The starting design was an 83-residue minibinder that laid two helices and their connecting loop across the β-strands of its target, a Lactobacillales protein segment with two YD repeats. All structures and effects described here were computed, and none was confirmed by experiment.

Target sequence: MKNDADNFVSEEVITQEGKTVVQKYEYDSLGQVTQMTVCDKNKKKELASYAYSYDLAGNKLTSTETINGKEQTTGFTYDDNNRLLSMKNDDQTIKYEYDKNGNRVKQSGTDEVLDYIYDTGNRLQ

Starting binder: SSSSSSEAEIDALLQEIVRLMPRAFDDFLRDARRLRDAQGSSSPFASFYSSDPELRRLWREYQQELGRQILDILERIEAVERQ

Predicted starting complex, target first:
């Protein structure tokens, strides 16, 4: 018996104290998730949706977030060891560097994560 | 206005949901990759994912935990709406 994307759950319904959330999923022919959608069933309202694409190694290549009809797309790049090198959207580009042991030693392109960069860089010189 | 204060609080809670889903999915992808690596598995990742009962169980657990967390946030939104 062959396994394929048709064996994955396309909808999960979670109910707690009379409130219901529906999570919907779509898959490509390789079984990778290409769409996730979250809905408030009681209000019949989509809260958010996410669309994904992948490279041949199965890493996320793009992620598109849609909220109230507004889309934002983030692109990702990877090194030969499938470690994240960059994330890019219309607002910013964030880049990562690694040492020979695979430890992330630098993050650049945003001020919000300076703790990580300074701590790692100071200790690994 | 005073009604915009409650709307801002509700919007912040909705943004928590928006950020929660992709973060939980990234956690699942990380866990799935670790499982694949421990088994000495092949690429593509998705073929392994579709045929592995343990990976399917982890996917279901991710879905259920995410659903519970989203419902908790929706309950907090409802409480703000009642004020």
């Amino acid at each position: 018996m062959k396994n394929d994307a048709d064996n994955f759950v396309s909808e999960e319904v979670i109910t707690q104290e009379g409130k219901t959330v529906v999570q919907k999923y779509e898959y490509d022919s390789l079984g990778q998730v290409t769409q996730m959608t979250v809905c408030d069933k009681n209000k019949k309202k989509e809260l958010a949706s996410y669309a994904y694409s992948y490279d041949l190694a199965g890493n996320k290549l793009t992620s598109t977030e849609t909220i109230n009809g507004k889309e934002q797309t983030t692109g990702f790049t990877y090194d030969d060891n499938n470690r994240l090198l960059s994330m890019k959207n219309d607002d910013q580009t964030i880049k990562y560097e690694y040492d020979k042991n695979g430890n992330r030693v630098k993050q650049s392109g945003t001020d919000e994560v300076l703790d990580y960069i300074y701590d790692t860089g100071n200790r690994l010189q | 206005s005073s009604s915009s204060s409650s709307e801002a609080e509700i919007d912040a809670l909705l943004q928590e949901i928006v950020r929660l889903m992709p973060r939980a999915f990234d956690d699942f992808l990380r866990d799935a990759r670790r499982l694949r690596d421990a088994q000495g598995s092949s690429s593509p990742f998705a073929s392994f994912y579709s045929s592995d009962p343990e990976l399917r169980r982890l996917w279901r657990e991710y879905q259920q935990e995410l659903g519970r967390q989203i419902l908790d946030i929706l309950e907090r939104i409802e409480a703000v709406e009642r004020q």

From the first helix, Met21 and Phe25 covered a patch formed by target Val33, Met36, Val38, Tyr50 and Tyr52, while Asp26 paired with target Lys60. From the second, Trp59 lay against target Tyr25, and Ile70 and Leu71 met target Val21. Each step was compared with the reference, the best design up to that point.

Step 1 introduced R56L in the second helix, where arginine had rested on target Asn7 and Phe8. The substitution appeared neutral for predicted binding and was not kept. Leucine retained only the Asn7 contact, suggesting that the positive charge contributed little.

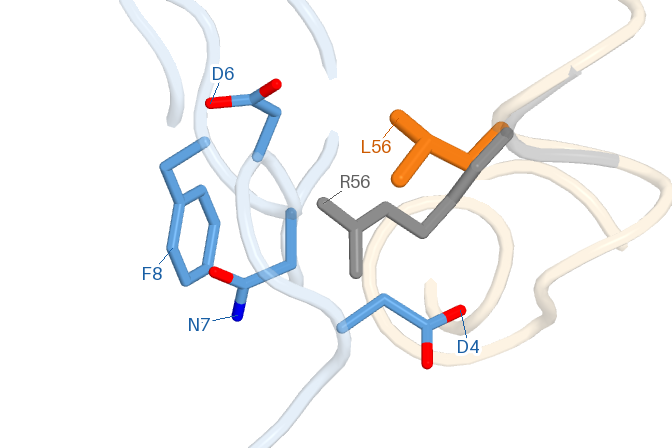
R56L near target Asp4, Asp6, Asn7 and Phe8, with the old side chain gray, the new one orange and target residues blue. The close-ups each come from a single predicted structure, whose polar contacts are dashed; only those that persist from model to model count as bonds in the text.

Step 2 made L14V in the first helix, at a leucine that grazed target Leu47. The variant was expected to bind as avidly as the reference, which stayed in place. Valine made no lasting target contact, but there had been little to lose.

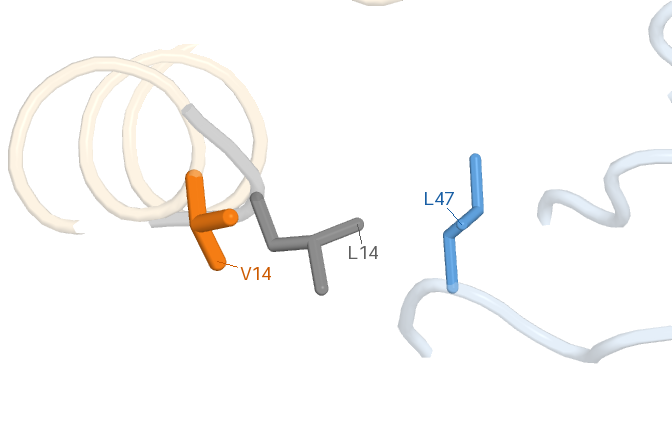
L14V beside target Leu47.

Step 3 combined V18S in the first helix with Q63R in the second. Val18 had touched target Ile67 and formed a backbone hydrogen bond with Tyr50; Gln63 had lain against target Tyr25, with a backbone hydrogen bond to Gln23. The predicted outcome was a large gain of affinity, and both substitutions entered the reference. Ser18 kept the Tyr50 bond. Arg63 kept glutamine's contacts and also reached target Val9 and Glu12, taking over the Glu12 salt bridge from binder Arg60, while binder Gly67 gained a backbone hydrogen bond to target Gln23. Arginine's long stem and charged tip plausibly suited this mixed nonpolar and acidic site, although neither substitution was tested alone.

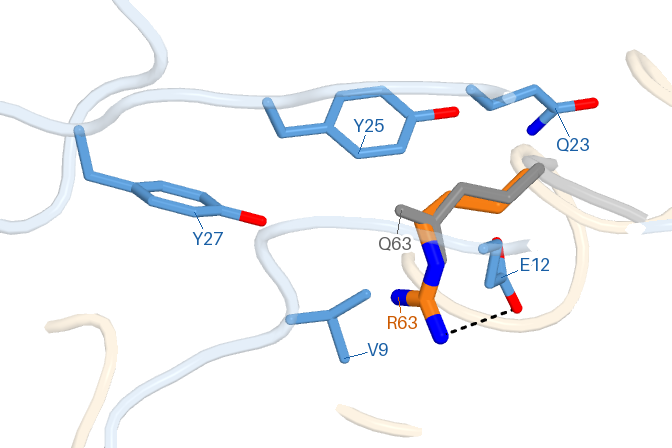
Q63R with target Val9, Glu12, Gln23, Tyr25 and Tyr27.

Step 4 tested F48Y in the loop, where phenylalanine brushed target Gly31. The modelled binding matched that of the reference, and the change was dropped. Tyr48 found no steady partner, so its hydroxyl apparently added nothing.

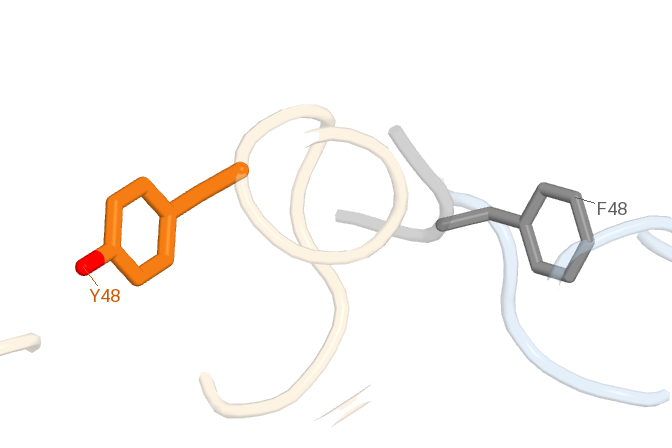
F48Y, with the old binder superposed on the new pose and no target residue near enough to draw.

Step 5 introduced P22Q at a first-helix proline that sat against target Tyr50. The variant engaged the target more strongly in the prediction and became the reference. Gln22 preserved the contact and added a hydrogen bond to Tyr50. Binder Ser18 also gained a hydrogen bond to that tyrosine, and binder Leu14 settled against target Leu47 and Ile67. Because proline lacks the amide hydrogen that helices rely on, its removal may have let this stretch seat better.

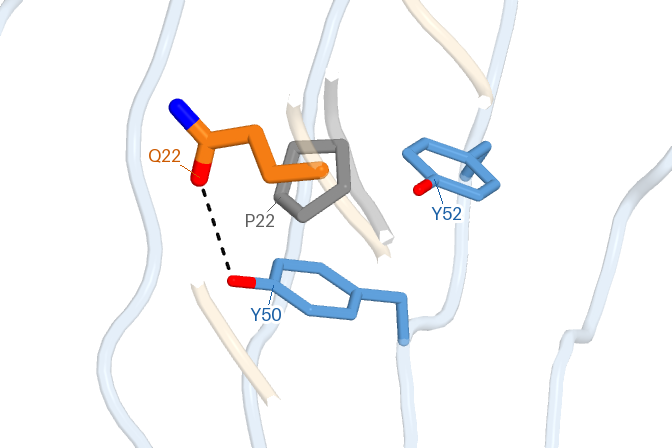
P22Q next to target Tyr50 and Tyr52.

Step 6 paired I17L in the first helix with Y49L in the loop. Ile17 had rested on target Leu47, and Tyr49 on target Leu30 and Gly31. The pair appeared to hurt predicted binding and was discarded. Leu17 only skimmed target Leu47 and Ala48, and Leu49 retained just Gly31. Binder Ser18 lost its packing against target Tyr50 and Ile67, and binder Met21 left target Met36. The first helix seemed to have loosened, but the effects of the two substitutions could not be separated.

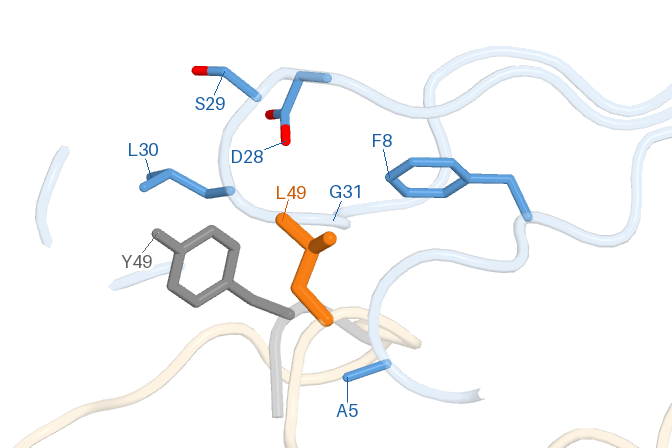
Y49L among target Ala5, Phe8, Asp28, Ser29, Leu30 and Gly31.

Step 7 applied Y49V alone to the same tyrosine, which lay against target Leu30 and Gly31. This binder was predicted to bind as avidly as the reference and was not adopted. Valine made only glancing contact with target Phe8, Tyr27 and Gly31. The ring thus seemed dispensable, which cast suspicion on I17L in step 6, although valine and leucine need not behave alike.

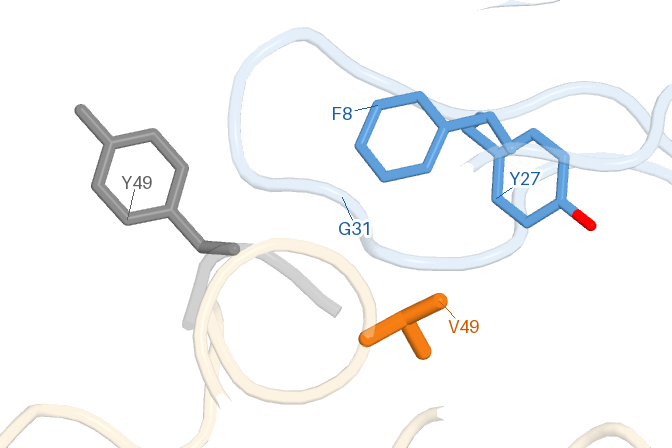
Y49V near target Phe8, Tyr27 and Gly31, with the old binder superposed on the new pose.

Step 8 made D27S at a first-helix aspartate with no persistent target contact. No change in affinity was predicted, and the reference stood. Serine likewise stayed clear of the target, consistent with a position outside the interface.

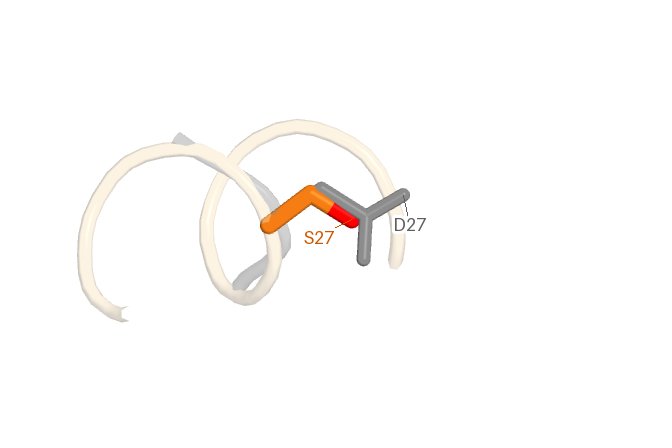
D27S, with no target residue close enough to draw.

Step 9 combined S18A and D37A in the first helix. In the reference, Ser18 hydrogen-bonded to target Tyr50 and Glu65 and nestled against Ile67, whereas Asp37 had no steady partner. The variant equalled the reference in computed binding and was set aside. Ala37 remained out of contact. Ala18 kept the packing and the backbone bond to Tyr50, but the hydroxyl's bonds vanished, as did the bond from binder Gln22 to Tyr50. Close fit therefore probably mattered more here than side-chain hydrogen bonds.

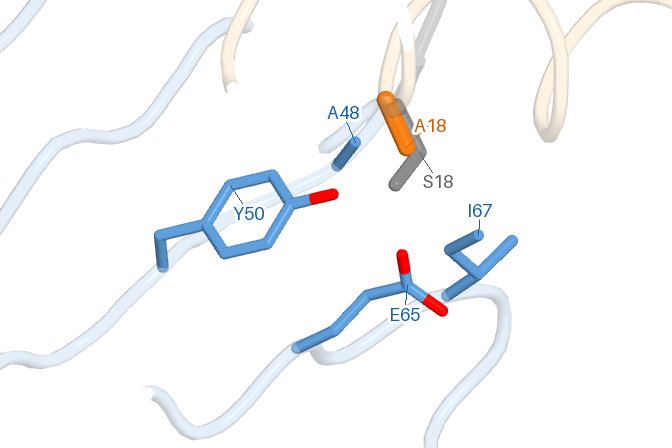
S18A with target Ala48, Tyr50, Glu65 and Ile67.

Step 10 tested S18N at that same serine, set among target Tyr50, Glu65 and Ile67. The modelled variant engaged the target less strongly than the reference and was rejected. Asparagine still hydrogen-bonded to Tyr50 and Glu65, but the backbone bond to Tyr50 disappeared, and binder Leu14 and Ile17 both lost target Leu47. The larger side chain likely displaced the helix from a site that accommodated serine or alanine.

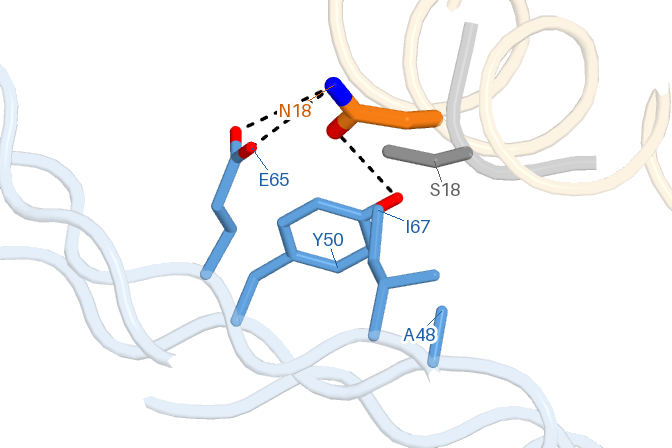
S18N with target Ala48, Tyr50, Glu65 and Ile67.

Step 11 introduced A46G at a loop alanine that made no stable target contact. It seemed neutral for predicted binding and was not retained. Gly46 formed a backbone-to-backbone hydrogen bond with target Leu30, a benefit that added flexibility may have offset.

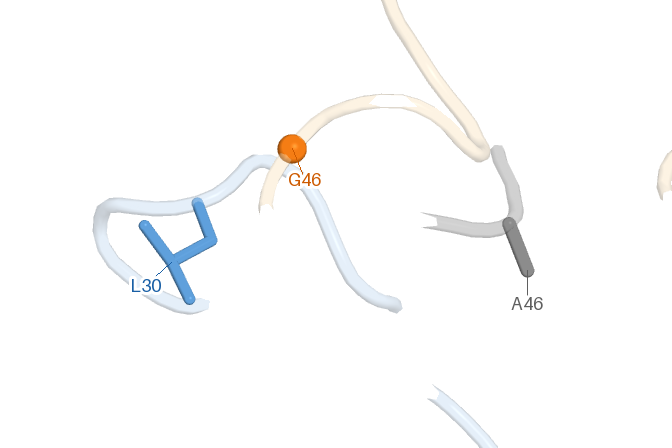
A46G near target Leu30, with the old binder superposed on the new pose.

Step 12 made W59Y in the second helix, where tryptophan covered target Tyr25 and Val33. The variant was expected to bind about as well as the reference, so tryptophan remained. Tyrosine instead leaned on and hydrogen-bonded to target Tyr27, while binder Gly67 lost its bond to target Gln23. One set of contacts had apparently been traded for another of similar worth.

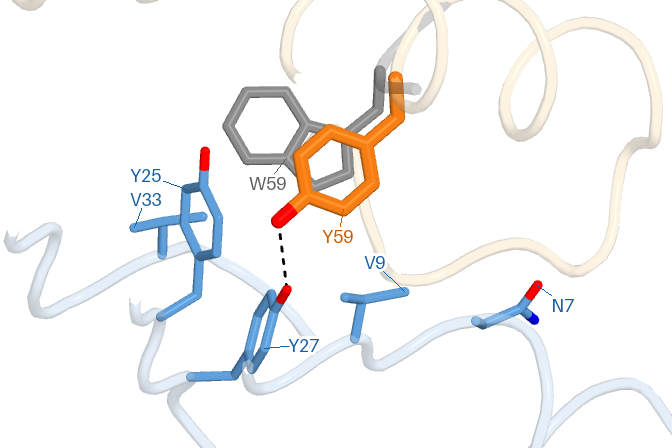
W59Y among target Asn7, Val9, Tyr25, Tyr27 and Val33.

Step 13 paired Q15R and F25L in the first helix. Gln15 had lightly touched target Glu65 and Ile67, and Phe25 had lain on target Val33, Met36 and Tyr52. Predicted affinity was essentially unchanged, and neither substitution was kept. Arg15 merely brushed Ile67 and formed no salt bridge with Glu65. Leu25 lost Met36 but held Val33 and Tyr52, which was perhaps sufficient nonpolar cover.

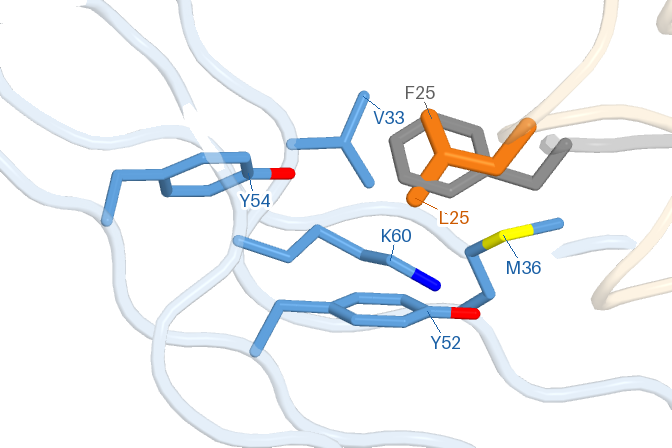
F25L with target Val33, Met36, Tyr52, Tyr54 and Lys60.

Step 14 combined F25L, on that same patch, with E78D in the second helix, where glutamate sat near the like charge of target Asp40. The pair matched the reference in modelled binding and was not carried forward. Leu25 now retained all of phenylalanine's partners, and Asp78 formed salt bridges with target Lys19 and Lys43. Such bridges may have been worth little at an edge probably exposed to water.

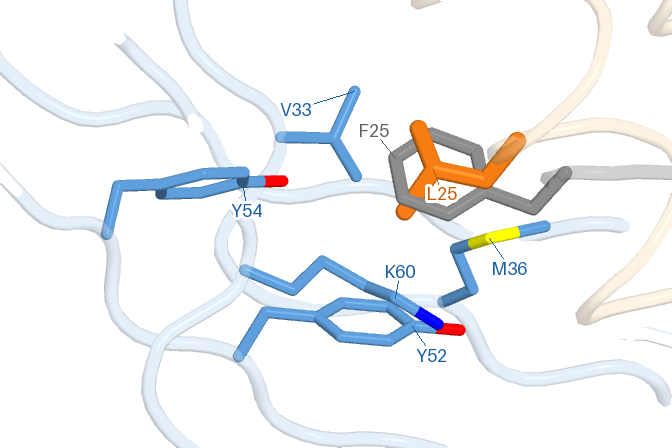
F25L, made together with E78D, beside target Val33, Met36, Tyr52, Tyr54 and Lys60.

Step 15 tested E78L, removing the binder's negative charge near target Asp40. The variant engaged the target about as strongly as the reference in the prediction and did not replace it. Leucine rested against target Lys19. As in step 14, relieving the apparent repulsion brought no benefit, implying that it was weak.

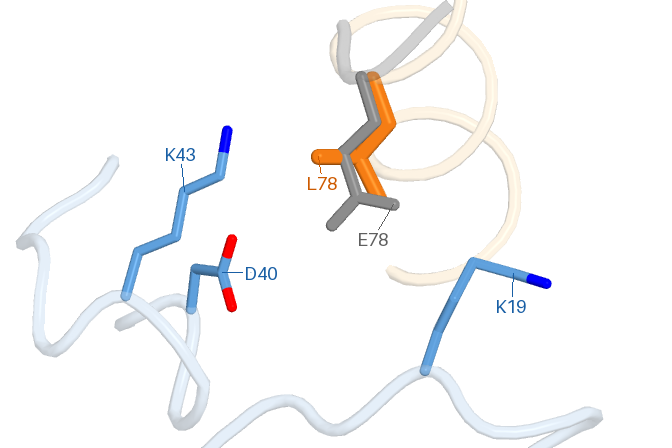
E78L near target Lys19, Asp40 and Lys43.

Step 16 revisited F48Y in the current reference, where Phe48 lay against target Gly31 and Val33. The substitution again appeared neutral for predicted binding and was left out. Tyrosine shifted to target Phe8, Leu30 and Gly31, suggesting that the loop had several comparable ways to sit.

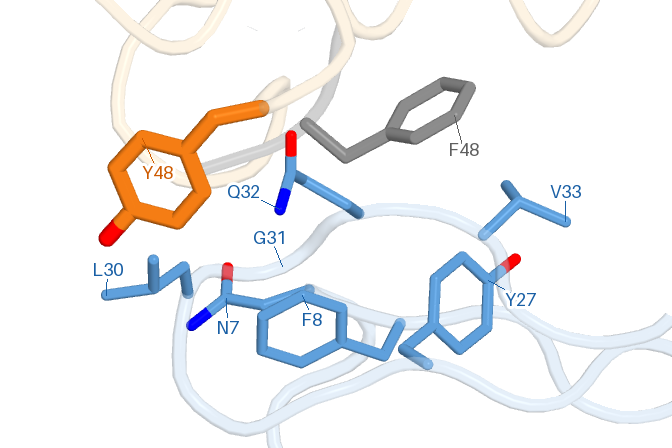
F48Y among target Asn7, Phe8, Tyr27, Leu30, Gly31, Gln32 and Val33.

The best design was the one from step 5, carrying V18S, P22Q and Q63R. Its interface was modelled with confidence, and its predicted binding was far stronger than that of the starting design.

Final binder: SSSSSSEAEIDALLQEISRLMQRAFDDFLRDARRLRDAQGSSSPFASFYSSDPELRRLWREYRQELGRQILDILERIEAVERQ

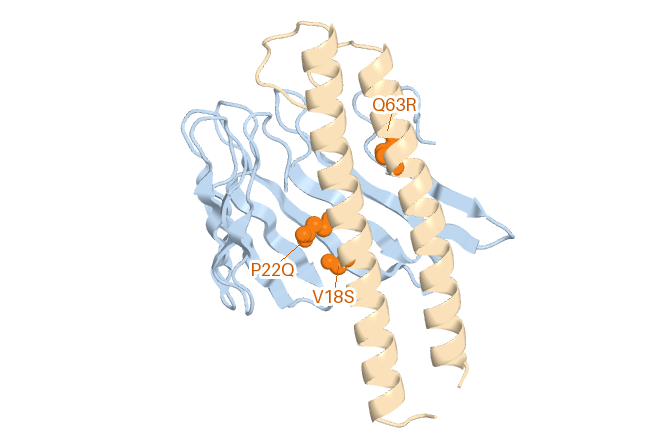
The final complex, with the target pale blue, the binder pale orange and side chains that differ from the start shown as orange spheres.

Overall, the predictions favored a first helix seated closely against target Tyr50, with a small serine or alanine at binder position 18 and glutamine rather than proline at 22. On the second helix they favored Arg63, reaching across target Tyr25 to Glu12, though its benefit was seen only together with V18S. Nonpolar side chains carried much of the remaining interface: leucine served as well as phenylalanine at 25, and tyrosine as well as tryptophan at 59, while Met21, Ile70 and Leu71 made broad contact but were never varied. The changes to avoid were asparagine at 18 and the I17L and Y49L pair, both of which disturbed the first helix's contacts. Adjusting the loop or the peripheral charges offered no predicted gain.